# Tuning a nanobody against a Spirochaetota PilZ domain protein

The target is a PilZ domain-containing protein from Spirochaetota, possibly just one domain of it. The site consists mostly of strands and loops, with hydrophobic side chains among charged ones.

Target sequence: MNTQDLRKEYRIPANELPPEYTRFTILLGHEHEAEVQTADLSLGGFGFITDRTLDDFIQGSRLVLYPLGRDQPLYGIVVHAATTDKGTRVGVQLQELGGYQEYRTAIQKILQHIDRTNQS

Starting binder, a 118-residue nanobody: QVQLQESGGGLVQAGGSLRLSCAASGSTSGIALMGWYRQAPGKEREFVAAIAYSGRIFYADSVKGRFTISRDNAKNTVYLQMNSLKPEDTAVYYCAVFVSVPYGEMYWGQGTQVTVSS

The two are predicted to dock like this:
């Protein structure tokens, strides 16, 4: 039985993440970068909040992104974007390209730590 | 709709150098990232280097200090200068571009063989 699918769906809120995953840089178009605030992460997804407008995050569009201090790009597809009282909330489905395997390994370790803590 | 023309591969002795080039043509507006991946026989394709249109540069740990990526934005061309080559650098090198607009996609070249003999 493969439990990885359950963990791929579980989203880790930003307050349970190491500092290097609390902010990401995204590449917008061909000349601009922006830093965004992590809302949550999962094995297959990345959620963030930004002060940029909803118009920059059309469903189905693709993003290149990377966490603070990482040297390999991640690739994703916007699956949801909505205006909230904290800004624009964007959900991204990650692709299995670039630095995804390093990301996946890191998230699995965070999930294992959370599981050990929650067993008490 | 993006076509990639790779060149510069070949056979070289260990310690030698090669320079790969990849020119993008077709619907090239919206190219956000250009780079290189490689695949050795029996292994998965692995990331080598990439350069964003903004100028941000990425390298795999295994090539840092030996490889240099650069681009000519006017020609939509990316270069990989490979120095101090080792036999473990032997692979097919694939040019890759990420186009973000309108509904972006990753485009791949056909690959160019780099063989480093000991």
């Amino acid at each position: 039985m493969n439990t990885q699918d359950l963990r791929k769906e579980y989203r880790i809120p930003a307050n349970e993440l190491p500092p290097e995953y609390t902010r990401f840089t995204i590449l917008l178009g061909h000349e601009h970068e922006a830093e965004v605030q992590t809302a949550d992460l999962s094995l297959g997804g990345f959620g963030f909040i930004t002060d940029r407008t909803l118009d920059d995050f059309i469903q189905g569009s693709r993003l290149v992104l990377y966490p603070l201090g990482r040297d390999q790009p991640l690739y994703g597809i916007v699956v949801h974007a909505a205006t909230t009282d904290k800004g624009t909330r964007v959900g991204v489905q990650l692709q299995e390209l670039g630095g995804y395997q390093e990301y996946r390994t890191a998230i699995q370790k965070i999930l294992q730590h959370i599981d050990r803590t929650n067993q008490s | 709709q993006v076509q990639l023309q790779e060149s510069g591969g070949g056979l070289v002795q260990a310690g030698g150098s090669l320079r790969l080039s990849c020119a993008a043509s077709g619907s090239t507006s919206g190219i956000a990232l250009m780079g290189w991946y490689r695949q050795a026989p029996g292994k998965e394709r692995e990331f080598v280097a990439a350069i964003a249109y903004s100028g941000r540069i990425f390298y795999a740990d295994s090539v840092k200090g030996r490889f240099t990526i650069s681009r000519d934005n006017a020609k939509n061309t990316v270069y990989l200068q490979m120095n101090s080559l080792k036999p473990e650098d032997t692979a097919v090198y694939y040019c890759a571009v990420f186009v973000s607009v309108p509904y972006g996609e990753m485009y791949w070249g056909q690959g160019t063989q780099v063989t480093v003999s000991s």

Numbering runs sequentially along each chain, with no antibody scheme. All structures and binding outcomes here are computed predictions, not measurements.

The target's strands present Leu27, the run from Ser61 to Val64, Tyr66 and Tyr75, while its loops supply His30, Glu31, Ile58, Asp71, Pro73 and Leu97. Each variant is built on, and compared with, the best design so far, which I call the incumbent.

## The CDRs and their contacts around the site

S100W puts a bulky indole in place of CDR3's Ser100, which only grazes target Gly29 and Arg62. With this mutation, predicted binding comes out far weaker than for the starting design, which remains the incumbent. No reliable pose emerges, so it is only an inference that tryptophan lacks room here.

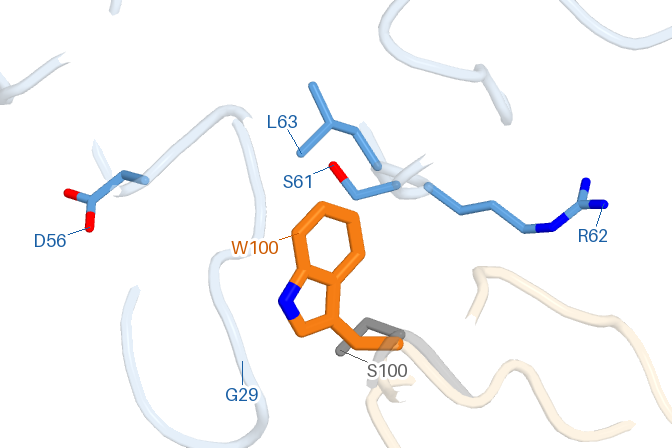
S100W overlaid on the earlier pose near target Gly29 and Arg62, with the old side chain gray, the new one orange and target residues blue. Each close-up shows one of several predicted models, with close polar atoms joined by dashes; a bond that most other predictions lack is treated as absent in the text.

Y59P changes CDR2's Tyr59, which just brushes target Asp71. The model estimates that binding is essentially unchanged, and the mutation is not kept. Proline makes the same marginal contact, suggesting that the tyrosine ring contributes little to the interface.

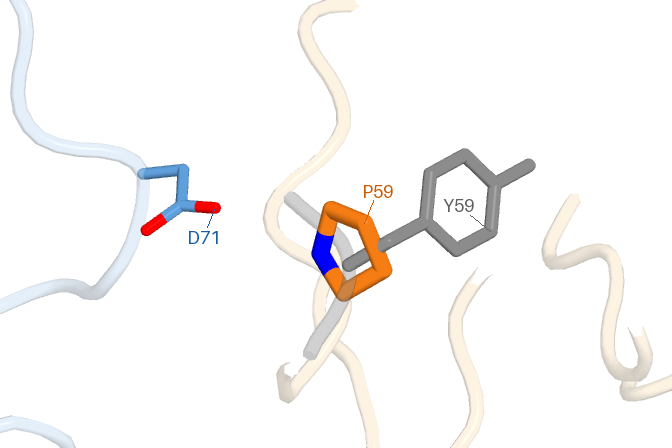
Y59P beside target Asp71.

M106L alters CDR3's Met106, which rests against target Tyr75 and Leu97. The variant is predicted to be a better binder and becomes the incumbent. Leucine keeps Tyr75 but gives up Leu97, so added contact does not explain the gain. Perhaps the shorter, branched side chain loses less freedom on settling against the ring.

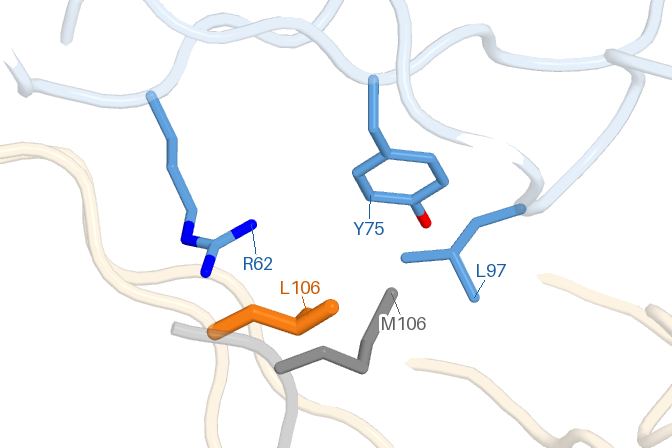
M106L with target Arg62, Tyr75 and Leu97.

G30H gives a side chain to CDR1's Gly30, which lightly touches the target's His30. Once it is introduced, the modelled binder is neither noticeably tighter nor weaker, so glycine stays. The new histidine also only skims target His30, apparently adding nothing useful.

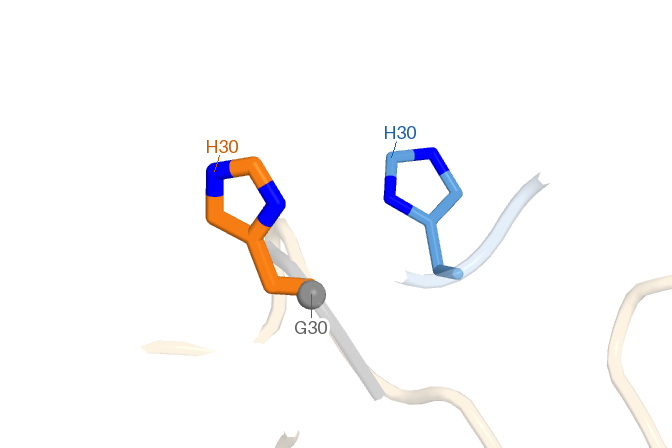
The binder's G30H mutation next to the target's His30.

## The strand around Val64 and the His30 loop

F98P replaces CDR3's Phe98, whose ring lies across target Arg62, Leu63 and Val64. The prediction flags this one as probably far looser than the incumbent, and it is dropped. The binder can no longer be placed with confidence. Proline has little reach and no backbone NH, so it may both lose the packing and distort the base of CDR3.

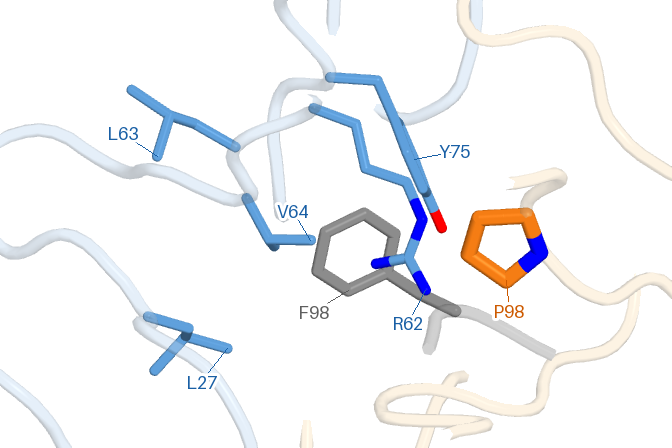
F98P facing target Arg62, Leu63 and Val64.

L33W and F98M come together. CDR1's Leu33 sits against target Val64, Pro73 and Tyr75, and the binder's Phe98 covers target Arg62 through Val64. With both mutations, computed binding comes out far weaker, and the incumbent stands. There is no dependable pose, and this variant alone cannot tell us which change is responsible.

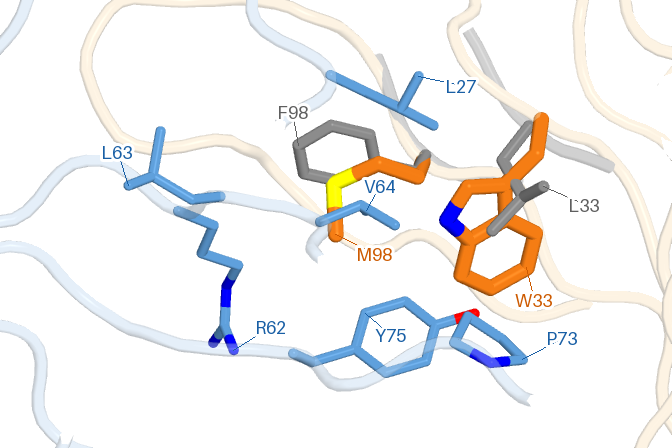
L33W and F98M overlaid on the earlier pose, with target Arg62, Val64, Pro73 and Tyr75.

Y53W enlarges CDR2's Tyr53, which lies against target His30 and Glu31 and hydrogen bonds to the histidine. The model estimates about the same binding, so tyrosine stays. Tryptophan spreads along target His30 through Glu33 and bonds to the His32 backbone, while binder Ser100 picks up target Leu28. A wider footprint evidently need not improve the prediction.

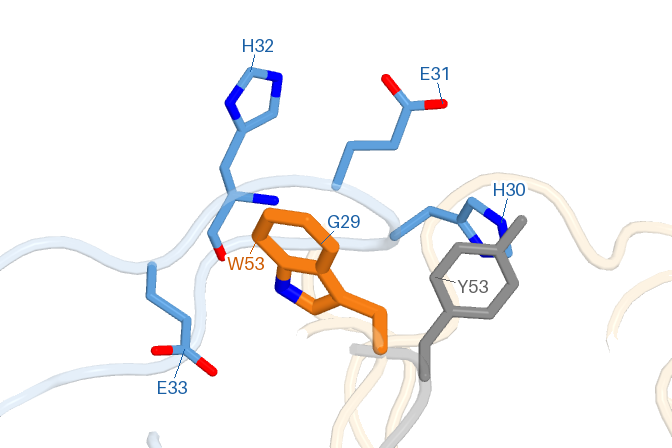
Y53W along target Gly29 through Glu33.

F98M by itself swaps the binder's ring over target Arg62, Leu63 and Val64 for a flexible thioether. The prediction is a better binder, and Met98 joins Leu106 in the incumbent. Methionine covers the same residues, but its neighbors adjust: binder Ser29 makes a backbone hydrogen bond to target His30, Ser54 settles against target Glu33, and Ser100 shifts from target Gly29 to Leu28.

A pliable side chain may let the loops seat better. The result also implicates L33W in the earlier pair, plausibly through crowding.

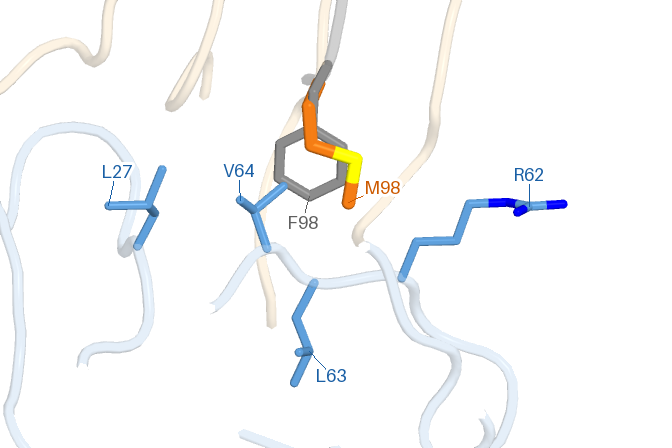
F98M with target Leu27, Arg62, Leu63 and Val64.

## Around the Ile58 and Asp71 loops

P102L changes CDR3's Pro102, which nestles against target Asp56 and Ile58 while its backbone hydrogen bonds to Ser61. Once leucine is introduced, the binder is predicted to be much weaker, so proline stays. No trustworthy pose is found. The proline ring probably holds the loop in a shape that fits this surface.

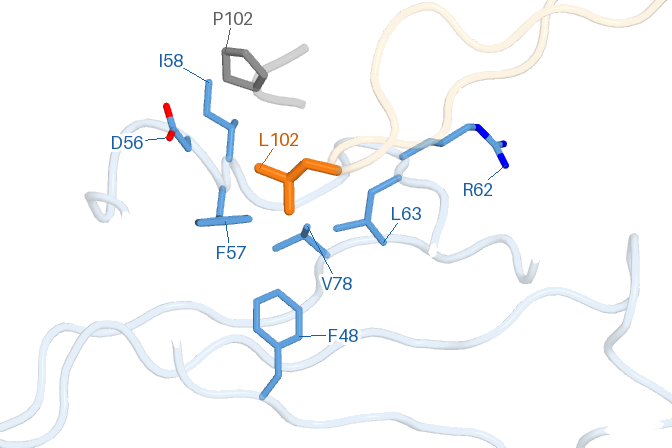
P102L overlaid on the earlier pose among target Asp56, Phe57, Ile58 and Leu63.

R56K and I57R alter adjacent CDR2 residues. Arg56 leans on target Tyr66 and hydrogen bonds to it, whereas Ile57 has no consistent partner. The model flags the pair as probably tighter than the incumbent, and both are carried forward.

Lys56 still lies against Tyr66 and trades the hydrogen bond for a salt bridge with target Asp71, which Arg57 just reaches. The binder loses Ser29's bond to target His30 and Ser54's packing against Glu33. Positive charge beside an aspartate is a reasonable explanation, though neither mutation can take the credit alone.

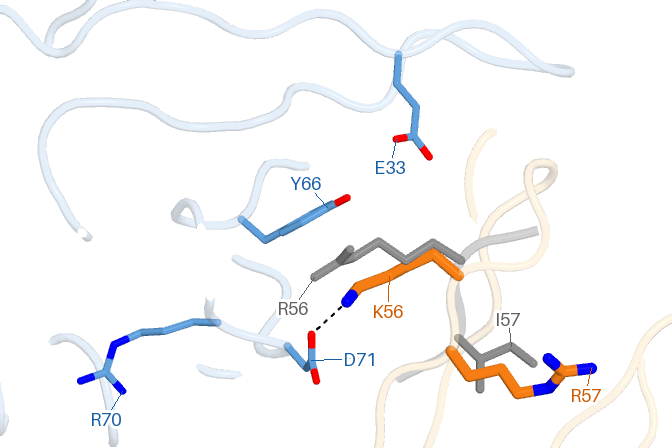
R56K and I57R with target Glu33, Tyr66, Arg70 and Asp71.

## The strands carrying Leu63 and Leu27

M98F restores the ring where binder Met98 contacts target Arg62, Leu63 and Val64. With this reversion, predicted binding comes out far weaker, and methionine stays. Phenylalanine misses Leu63, binder Ala52 and Ser100 lose their hold on target Leu27, and framework Tyr37 slides from target Leu97 to Gly98. Again, position 98 seems to affect how the whole binder sits.

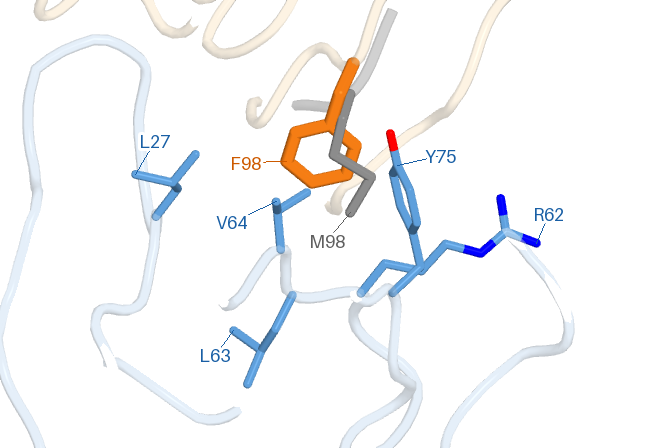
M98F with target Leu27, Arg62, Leu63, Val64 and Tyr75.

S100A removes the hydroxyl from binder Ser100, which now hydrogen bonds to the target's Leu27 backbone and touches Leu28. The model estimates that this diminishes binding, so it is not kept. Alanine retains Leu28, and framework Phe47 gains target Gln72, but the hydrogen bond is gone. That bond is the likely value of serine here.

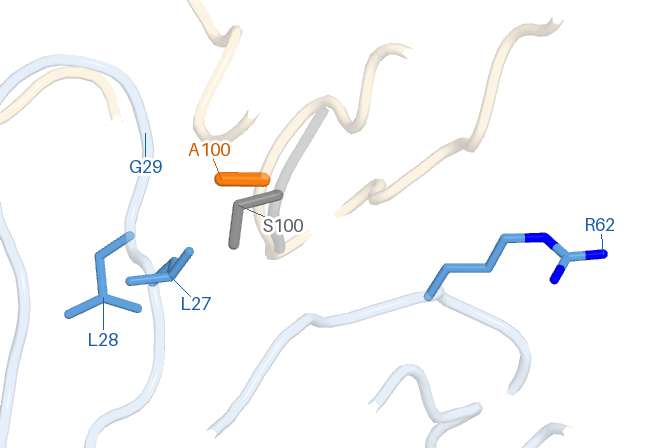
S100A beside target Leu27, Leu28 and Gly29.

A32N puts a polar amide at CDR1's Ala32, whose methyl meets target Leu27. The variant is predicted to be a far poorer binder and is set aside. Asparagine keeps Leu27, reaches target Gly29 and His30, and bonds to the Gly29 backbone. However, binder Ala52 loses Leu27, and Ser100 gives up its Leu27 bond and Leu28 contact for Gly29. The new contacts appear to displace more useful ones.

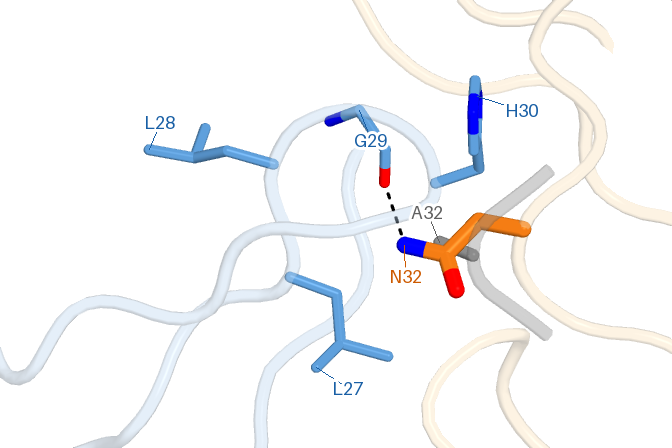
A32N against target Leu27 through His30.

S100T and L106M both fall in CDR3, where Ser100 bonds to the target's Leu27 backbone and touches Leu28, and Leu106 rests on target Tyr75. Once they are introduced, the modelled binder becomes much weaker, and neither is kept. Thr100 bonds to the target's Gly29 backbone instead, while Met106 retains Tyr75. Binder Ala52, Val101 and Pro102 lose target Leu27, Leu63 and Asp56, respectively. CDR3 may have shifted, but either mutation could contribute.

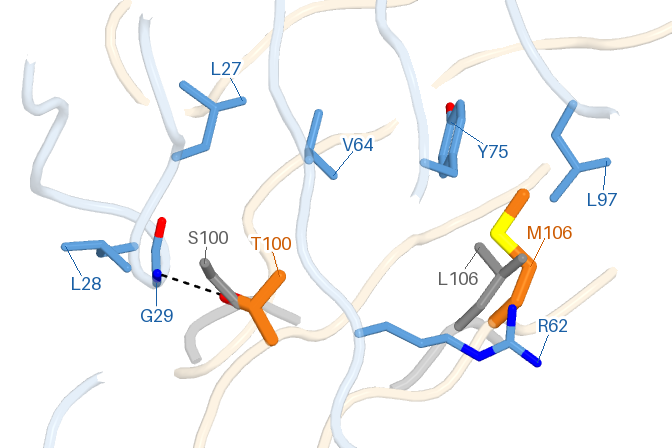
S100T and L106M with target Leu27, Gly29, Tyr75 and Leu97.

## The CDR3 tip and the CDR2 flank

P102Y places an aromatic ring where binder Pro102 meets target Asp56 and Ile58 and bonds through its backbone to Ser61. The prediction flags it as probably far looser, leaving the incumbent in place. Tyrosine only skims target Ile58, Ser61 and Arg62. Binder Gly104 gains a backbone bond to Arg62 and Tyr37 moves from target Leu97 to Gly98, but Ala32 and Leu33 both lose target Leu27. As with leucine, I suspect the loop needs proline's compact shape.

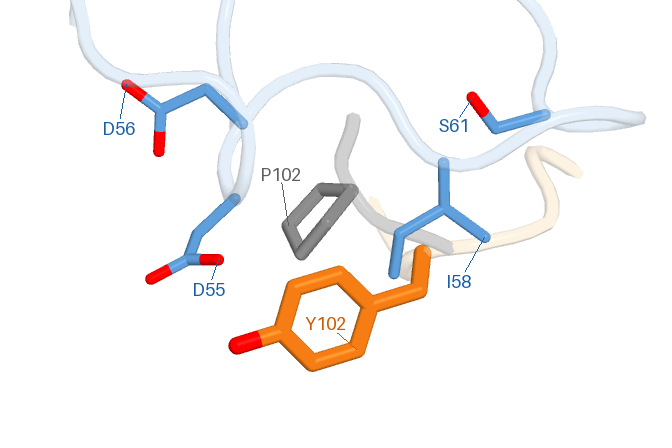
P102Y near target Asp55, Asp56, Ile58 and Ser61.

R57G strips the side chain from binder Arg57, which has only a glancing contact with target Asp71. With glycine, computed binding comes out weaker, so arginine stays. Gly57 has no lasting target contact, and binder Leu106 loses target Tyr75. The local contacts explain little, though lost charge attraction or a floppier CDR2 could be responsible.

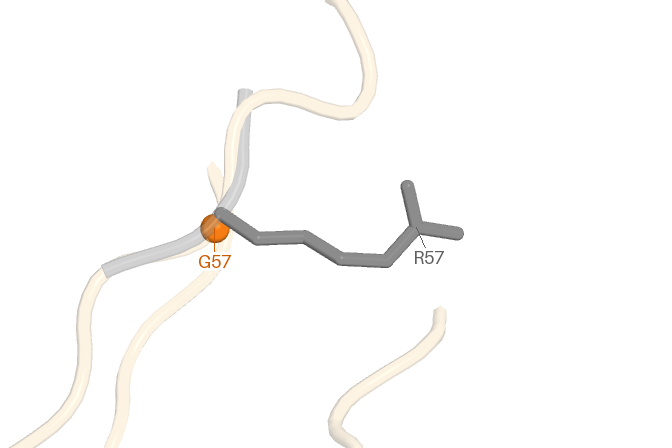
R57G, with no target residue close enough to draw.

Y53R exchanges the binder's ring against target His30 and Glu31 for a long, charged side chain. The model estimates that this sharply diminishes binding, and tyrosine is retained. No convincing pose remains. Since tryptophan is tolerated, this spot seems to favor an aromatic surface over a charge complementary to Glu31.

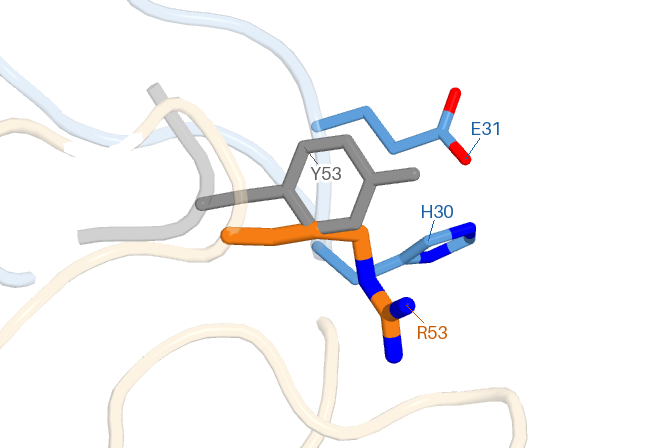
Y53R beside target His30 and Glu31.

## The Leu27 patch and the Ser61 strand

L33Y and G104W enlarge residues in CDR1 and CDR3. Leu33 contacts target Leu27, Val64 and Tyr75, while Gly104's backbone bonds to target Ser61 and the Arg62 backbone. The pair is predicted to make a far poorer binder and is dropped. The model cannot settle on a pose. Either ring might crowd a close-fitting part of the interface, but their effects cannot be separated.

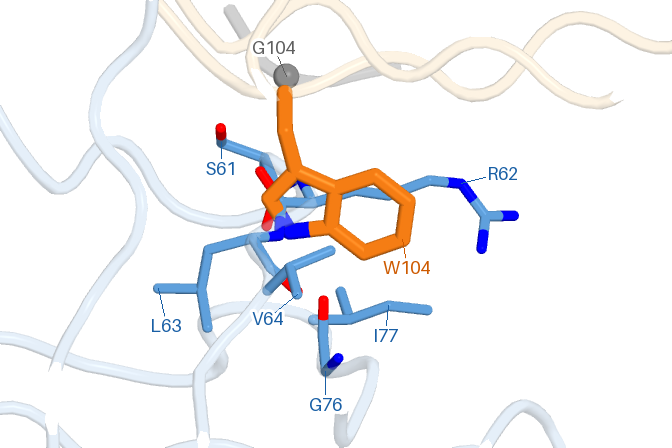
G104W overlaid on the earlier pose near target Ser61 through Val64.

A52L and P102L change CDR2's Ala52, which touches target Leu27, and CDR3's Pro102, which engages target Asp56, Ile58 and Ser61. Once both are introduced, the binder is expected to be much weaker, and the incumbent holds. No reliable pose results. P102L does the same by itself, so this says little about leucine at position 52.

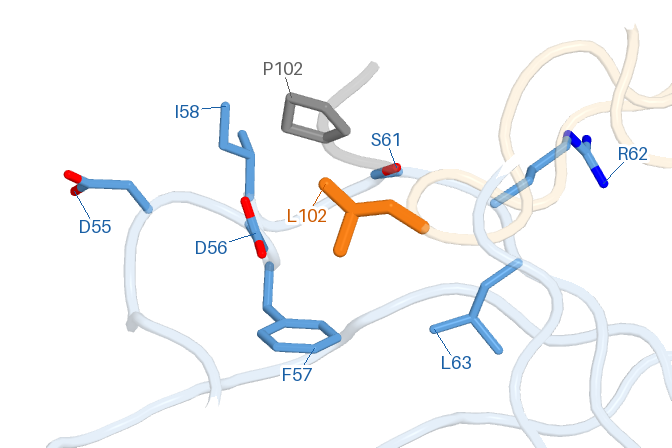
P102L overlaid on the earlier pose near target Asp56, Ile58 and Ser61.

## The whole interface

The best design carries R56K, I57R, F98M and M106L. It is predicted to bind far better than the start, with a confidently modelled interface.

Its sequence: QVQLQESGGGLVQAGGSLRLSCAASGSTSGIALMGWYRQAPGKEREFVAAIAYSGKRFYADSVKGRFTISRDNAKNTVYLQMNSLKPEDTAVYYCAVMVSVPYGELYWGQGTQVTVSS

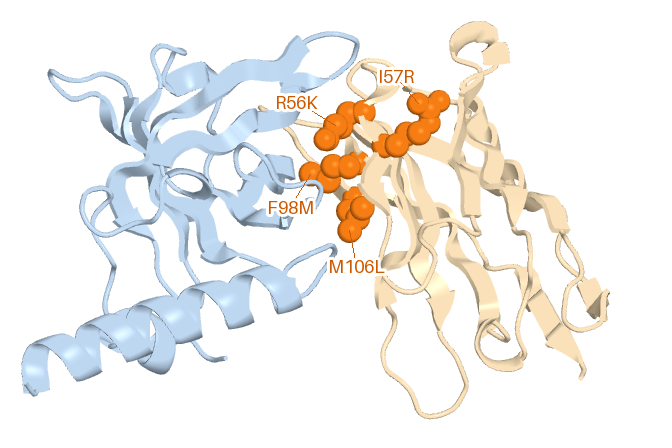
The whole final complex, with the target pale blue, the binder pale orange and side chains that differ from the start as orange spheres.

The predictions favor a CDR3 that fits closely along the target's strands. That means flexible methionine at binder position 98 over target Arg62 through Val64, serine at 100 to bond with the Leu27 backbone, proline at 102 against Asp56 and Ile58, and leucine at 106 on Tyr75. Binder Gly104 pairs with the target's Arg62 backbone, and Glu105 forms a salt bridge with that arginine.

Around target Leu27, the favored design keeps the binder's compact, nonpolar Ala32, Leu33 and Ala52. CDR2 does best with an aromatic at 53 against target His30 and Glu31, and with Lys56 and Arg57 together near target Asp71. Binder Tyr37, Phe47, Phe58 and Trp108 add aromatic packing, although no variant tests them.

The predictions argue against proline or phenylalanine at binder position 98, tryptophan at 33 or 100, asparagine at 32, arginine at 53 and glycine at 57, and against giving up Pro102 or the Ser100 hydroxyl. They favor side chains that preserve the fit of neighboring loops over those that simply touch more of the target.